Student: What is the starting design, and how does it sit on its target?

Target sequence: MVLKRPDQGVVLQDAYQRAQELLDETVRRDTGDVVIVSCTEFPSSWVFGYQTRRFMRGDVMASMVGNGPVVVPKSGAEPYTGGSATPIAEQVGENPV

Starting nanobody: QVQLQESGGGLVQAGGSLRLSCAASGTIFSINAVGWYRQAPGKERELVAGIRSDGTTGYADSVKGRFTISRDNAKNTVYLQMNSLKPEDTAVYYCAVLQIDWGPAFYQYDYWGQGTQVTVSS

The two are predicted to dock like this:
């Protein structure tokens, strides 16, 4: 996934940092080292996918499944982890920009 | 839409063999990785084998040397060859997508089949 940059790159950078903070507080605490591997822009939010660093380096057995993406609302509301049971576009009620 | 269908389970004596199949949509096998999980009664699902699109494989220690995962891209199918079966291998076996990359539109949700029962009698 290629990141779509808004005219205000600072907004994306802030969303990315907030996503990293949420991962530190949740997934990294419970599961271990993960990296952000994708970003998708929606009209009202940024959505970040992630996977274990070990899987990305070729350790197939380290794969996460069921890991819903991080959603960072553009409104400034608190970031959260979406569900993994349905596509994220349905959960946020929008199509990607 | 992603659909997975497992087959090939059954009853087999200890020391015997079975071959499981997982048929999936073509987009899964052109993109990333597929794995086999198993779940014994009262236990959590565990990943036992996985294969990436580049052919890299991985196995749980409990099955190394006995199980072999492979893929046939022409048939969009992943196989699990299970040899030297033990009663401890008794479980429902599920195939699942381990990693999806859908190009510019990325989403995550669980891609599981219905499972196929493997029963190994002593």

Tutor: The target is an Immunity protein 35 domain-containing protein from Actinoplanes. All structures and binding effects here are computed estimates, with no experimental test. Numbering is sequential along each chain, not an antibody scheme.

The binder's Ala33, Gln99, Arg52 and Leu47 cover a helical patch formed by target Phe55, Val60 and Met61. In CDR3, Tyr109 lies along target Ala85, Thr86 and Pro87, while Asp110 hydrogen-bonds to target Gly66 and Ser84.

Student: What happens with T57N and Y107E?

Tutor: Predicted binding is stronger, and both are carried forward. Binder position 57 still only grazes target Val60, and Glu107 rests on target Pro87 as the tyrosine did. That contact apparently needs no aromatic ring, but the gain itself is unexplained.

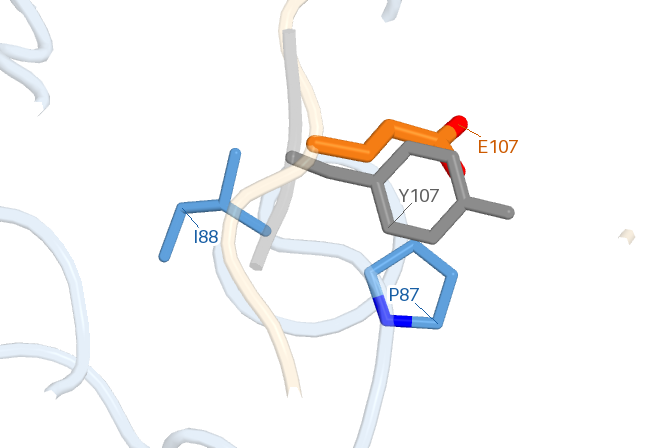
Y107E beside target Pro87 and Ile88, with the old side chain gray, the new one orange and target residues blue. Each close-up shows one of several predicted models, with close polar atoms joined by dashes; a bond that most other predictions lack is treated as absent in the text.

Student: And adding A33P and D110L?

Tutor: That is a large predicted loss, with no reliable placement on the target. Leucine cannot make Asp110's side-chain hydrogen bonds, and proline may distort CDR1 where Ala33 meets target Phe55. Either could be responsible.

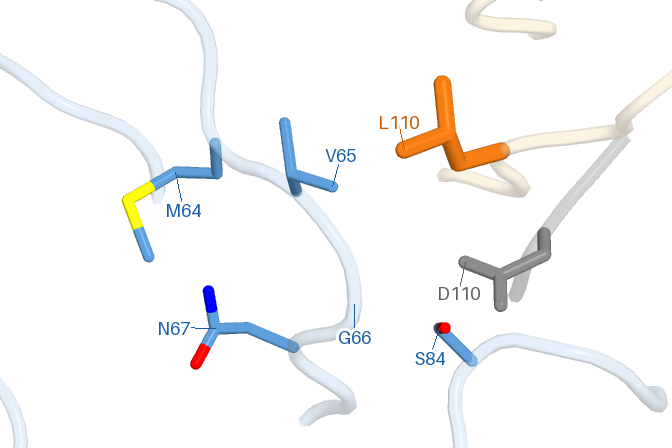
D110L with target Met64, Val65, Gly66, Asn67 and Ser84.

Student: What about Y59D with D110T?

Tutor: Predicted binding weakens. Binder position 59 remains at the edge of target Met61. Thr110 keeps the backbone pairing with target Ser84 but drops aspartate's other hydrogen bonds, and binder Tyr109 loses target Ala85 and Thr86, suggesting a looser CDR3.

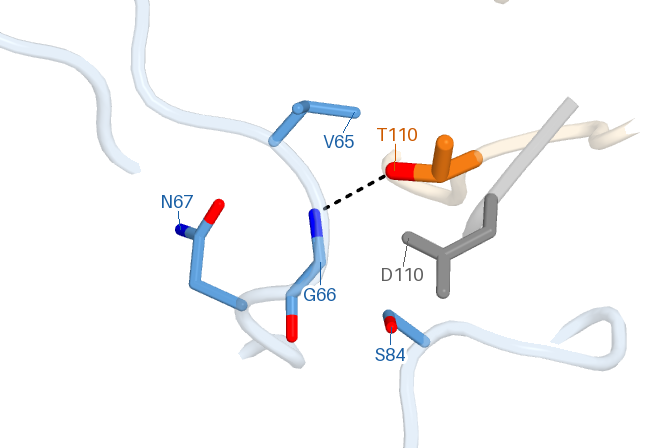
D110T with target Val65, Gly66, Asn67 and Ser84.

Student: How do G50D and G58Y fare?

Tutor: They bring a large predicted loss and an uncertain pose. Both binder glycines lie in CDR2, just brushing target Val60 and Met61. Side chains there may crowd the helix, and aspartate would put a charge beside nonpolar residues.

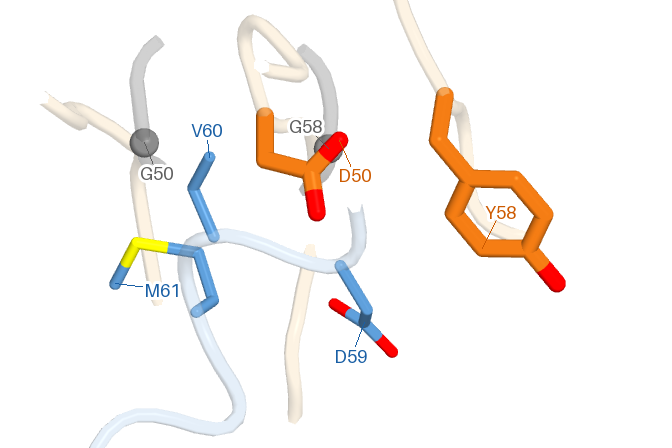
G50D and G58Y near target Asp59, Val60 and Met61.

Student: And R52F with G58V?

Tutor: Predicted binding is weaker, and the nanobody sits differently. Arg52 packed against target Phe55 and Val60 and hydrogen-bonded to the Phe55 backbone, which a phenyl ring cannot do. Phe52 instead meets target Val35, Val37 and Met56, while Val58 meets target Arg57. These contacts apparently fail to replace the original fit.

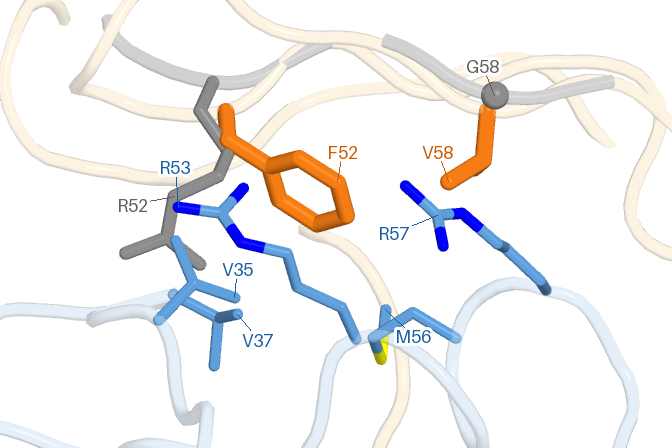
R52F and G58V near target Val35, Val37, Arg53, Met56 and Arg57, with the old binder laid onto the new pose.

Student: What do G50M and W102V do?

Tutor: The result is a predicted loss, without a dependable pose. Methionine adds bulk beside the target helix, while valine removes the broad ring that rested on the target's strand residues Val37 and Ser38. The two effects can't be separated.

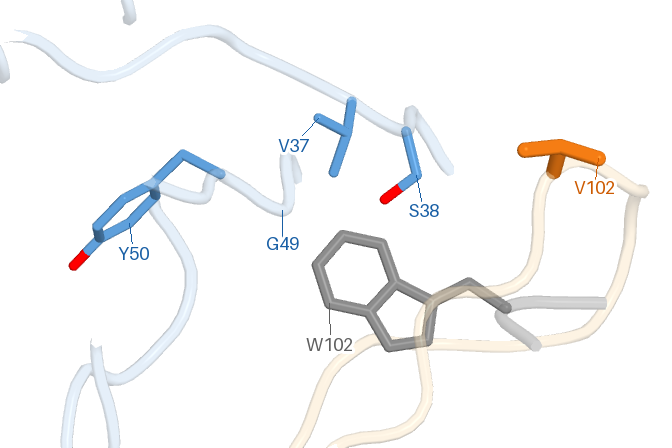
W102V near target Val37, Ser38, Gly49 and Tyr50, with the mutant laid onto the earlier design's pose.

Student: How about I51L and R52I?

Tutor: This mutant has weaker predicted binding. Binder position 51 stays marginal. Ile52 still touches target Phe55 and Val60 but lacks the hydrogen bond. Binder Ala33 and Gln99 lose Phe55 as Ile100 gains it, so the packing rearranges. Nonpolar contact alone may not replace arginine.

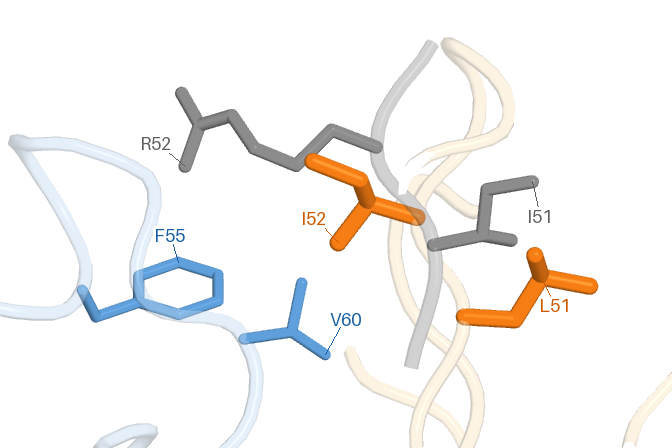
R52I and I51L with target Phe55 and Val60.

Student: And E107D with D110T?

Tutor: It is a predicted loss. The shorter Asp107 still reaches target Pro87. Thr110 touches target Val65 and bonds to the Gly66 backbone, but the bonds to Ser84 disappear, which seems the likelier cause.

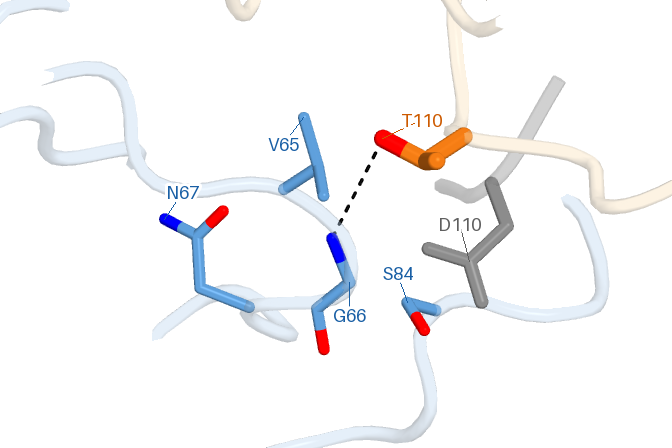
D110T beside target Val65, Gly66, Asn67 and Ser84.

Student: What comes of Y59N and D110Y?

Tutor: Predicted binding falls, and the pose is uncertain. Binder Tyr59 had little contact to lose. At 110, a bulky ring probably suits the space between the target's Gly66 and Ser84 loops less well than a compact carboxylate.

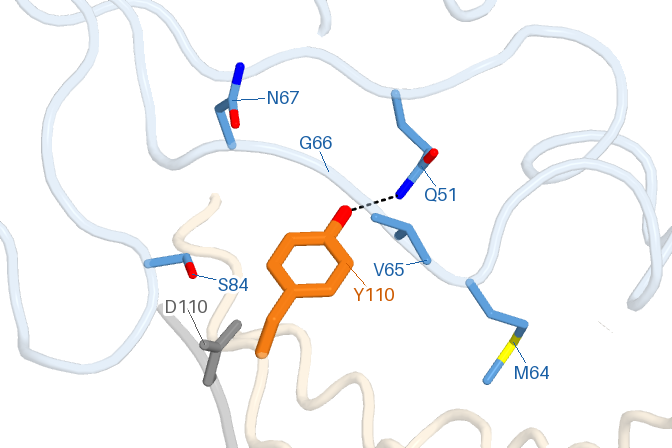
D110Y with target Gln51, Met64, Val65, Gly66, Asn67 and Ser84.

Student: What about Y59V and Q108V?

Tutor: Predicted binding is much weaker, with no trustworthy pose. Binder Gln108 hydrogen-bonded to the backbone of target Tyr50 and Asn67 and leaned on Pro69. Valine has neither its reach nor its amide, though Y59V may also contribute.

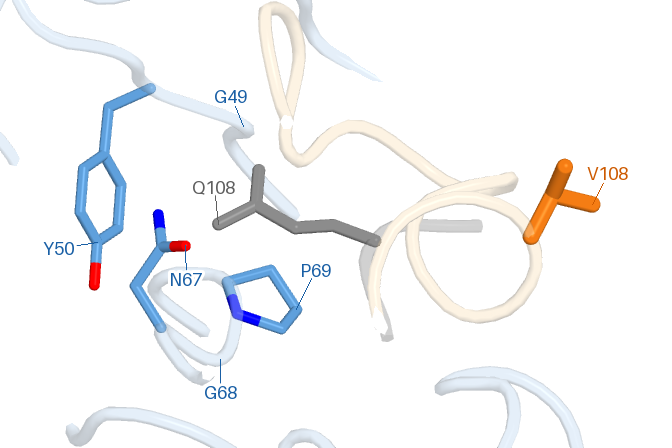
Q108V near target Gly49, Tyr50, Asn67, Gly68 and Pro69, with the mutant laid onto the earlier design's pose.

Student: And G58W with Y109F?

Tutor: The pair gives a large predicted loss and cannot be placed with confidence. Phe109 lacks only the hydroxyl of the tyrosine that lay along target Ser84 through Pro87. Putting tryptophan in place of glycine beside the target helix is more drastic, so I suspect that more.

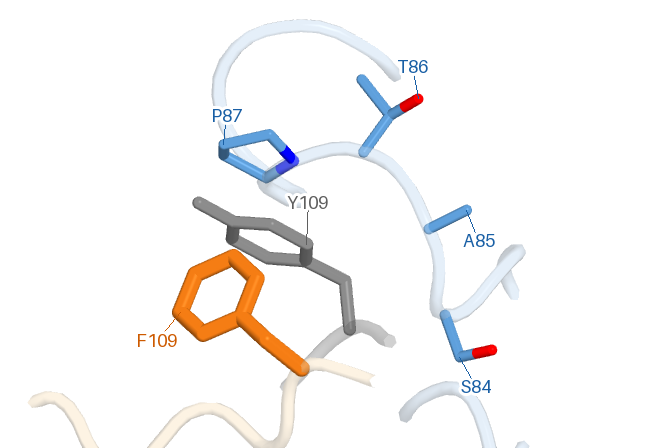
Y109F with target Ser84, Ala85, Thr86 and Pro87.

Student: How do T56Y and V97I turn out?

Tutor: Predicted binding is weaker. Tyr56 gains packing on target Gly58, but Ile97 loses valine's light touch on target Val65, and binder Asp110 loses a hydrogen bond to Ser84. A disturbance at the base of CDR3 may outweigh the new contact.

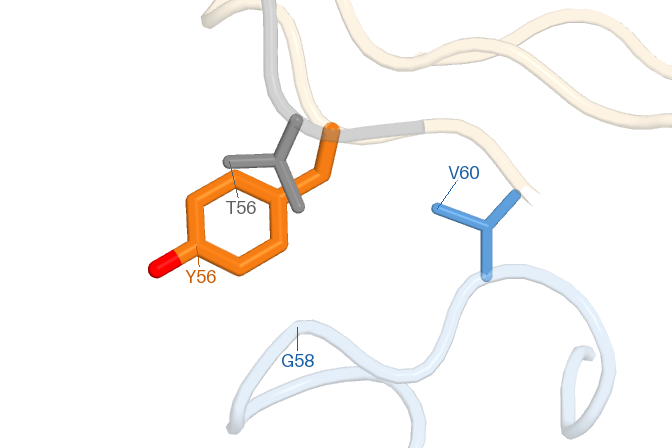
T56Y with target Gly58 and Val60.

Student: What about Y59D with D101E?

Tutor: This is a predicted gain, and it becomes the best design so far. Binder Asp59 skims target Met61, and the longer Glu101 just reaches target Phe55. Binder Gln99 gains packing on target Gln51, while Tyr37, Trp102 and Glu107 lose contacts, so the cause is unclear. Still, Y59D is evidently tolerated, which points toward D110T in their earlier pairing.

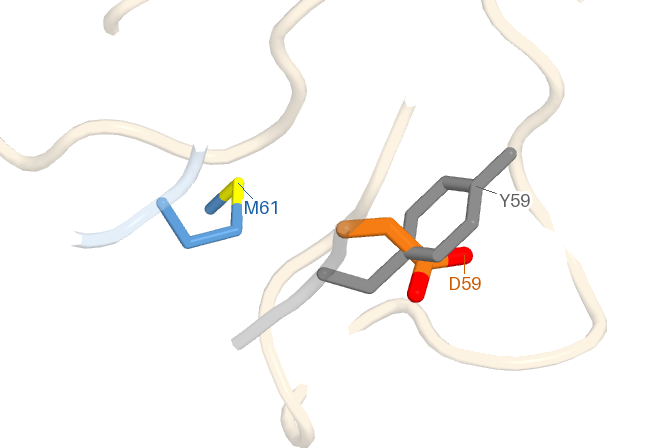
Y59D beside target Met61.

Student: From there, what do G50D and D59W do?

Tutor: Predicted binding drops sharply, leaving no reliable pose. Both enlarge binder residues bordering target Met61. Aspartate at 50 again accompanies a large loss, perhaps through crowding or a buried charge, though the tryptophan could add to it.

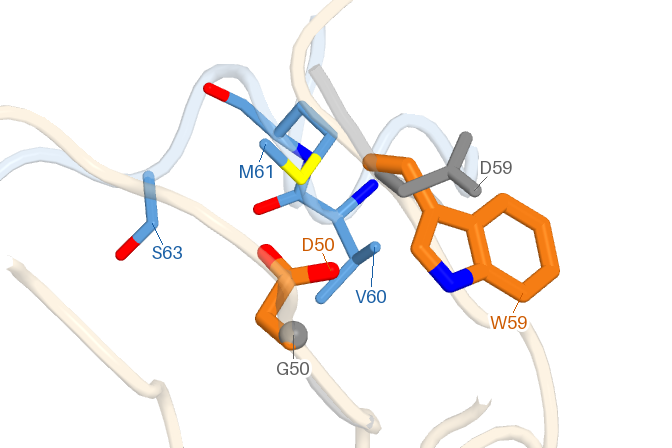
G50D and D59W near target Val60, Met61 and Ser63, with the mutant laid onto the earlier design's pose.

Student: And W102R with A105M?

Tutor: They give a predicted gain, and both are kept. Binder Trp102 no longer had a steady target contact, and Arg102 has none either. Ala105 only grazed target Ser38, whereas the long, flexible Met105 packs against Val37 and Ser38. Covering that strand plausibly helps, though neither substitution appears alone. Binder Tyr37 also regains target Val65, while Gln99 loses its packing on Gln51.

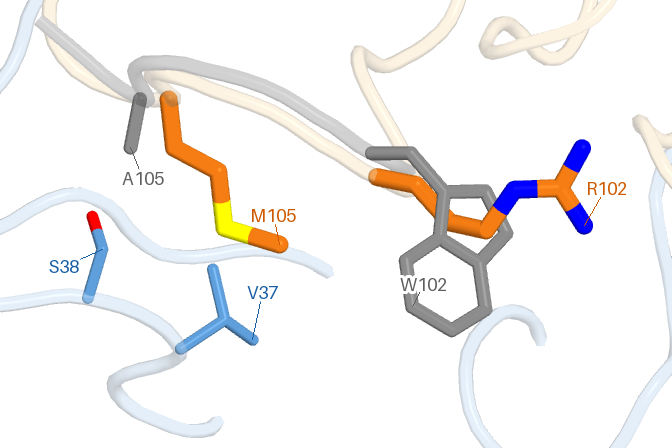
A105M and W102R with target Val37 and Ser38.

Student: What happens with V34I and D110T?

Tutor: The predicted loss is large. Binder position 34 makes no steady target contact either way. Thr110 keeps the bonds to the target's Gly66 and Ser84 backbones but loses the additional bond to Ser84, as in every D110T mutant. Binder Tyr109 also loses target Ala85. These modest changes don't fully explain the size of the loss.

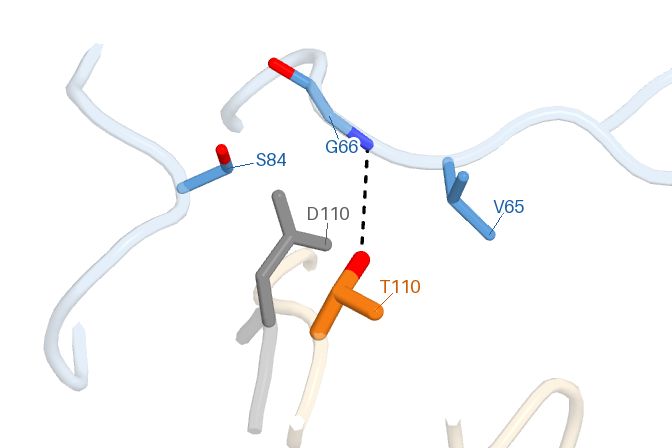
D110T with target Val65, Gly66 and Ser84.

Student: How about G58D and Y109W?

Tutor: Predicted binding is far weaker, and the pose shifts. Binder Asp58 touches target Met61 but sits near the target's own Asp59, where like charges probably repel. Trp109 loses tyrosine's hold on target Ala85 through Pro87. Binder Met105 also leaves target Val37, and Phe106 leaves Thr40 and Pro96.

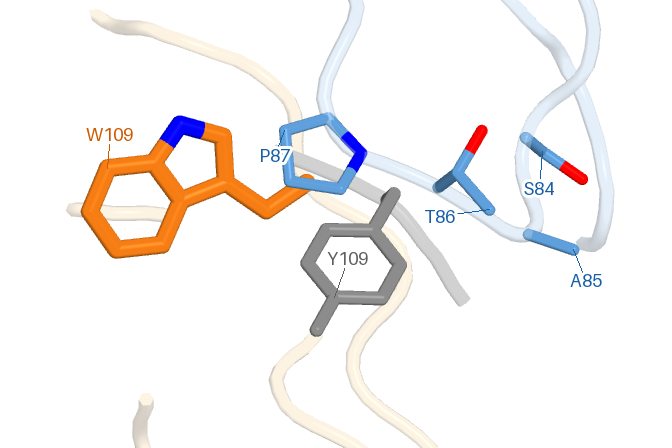
Y109W with target Ser84, Ala85, Thr86 and Pro87.

Student: And G50R with D110A?

Tutor: That gives a large predicted loss, with the placement unresolved. Arginine puts a long, charged side chain beside target Val60 and Met61, and alanine removes the carboxylate next to target Gly66 and Ser84. Either could undermine the fit.

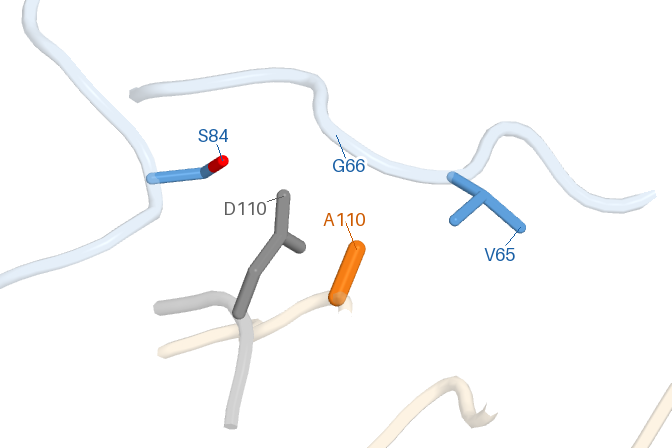
D110A beside target Val65, Gly66 and Ser84.

Student: Which design is best overall?

Tutor: The one carrying T57N, Y59D, D101E, W102R, A105M and Y107E. Its predicted binding is much stronger than the starting design's, with moderate confidence in the modeled interface.

Final nanobody: QVQLQESGGGLVQAGGSLRLSCAASGTIFSINAVGWYRQAPGKERELVAGIRSDGTNGDADSVKGRFTISRDNAKNTVYLQMNSLKPEDTAVYYCAVLQIERGPMFEQYDYWGQGTQVTVSS

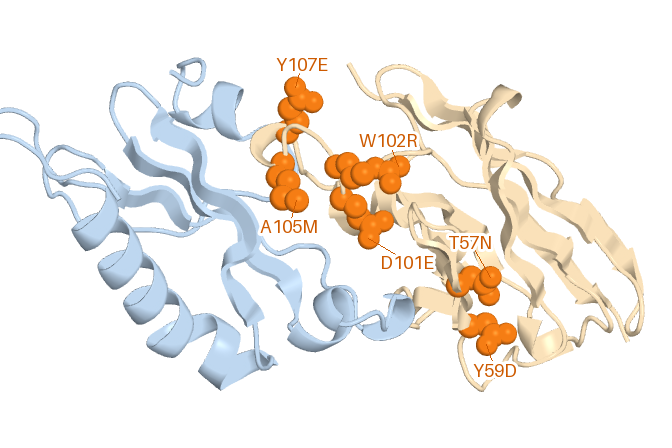
The final complex, with the target pale blue, the binder pale orange and side chains that differ from the start as orange spheres.

Student: So what does this target want from a binder?

Tutor: The predictions favor hydrogen bonds to exposed backbone, flanked by nonpolar packing. In the binder, that means compact Asp110 linking target Gly66 and Ser84, Tyr109 along the Ala85 to Pro87 stretch, and Arg52 both bonding to and packing on Phe55. Binder Ala33, Gln99 and Leu47 cover the rest of the helical patch, while Met105 and Phe106 supply hydrophobic side chains for the strand at target Val37, Ser38 and Thr40. Glutamine's amide also appears useful at binder position 108, and positions 59 and 107 can accept acidic residues.

The predictions disfavor replacing Asp110, making position 52 purely hydrophobic, or adding side chains at the binder's Gly50 and Gly58, including a negative charge near target Asp59. Since every mutant pairs two substitutions, these preferences are inferences, best supported where a position recurs with different partners.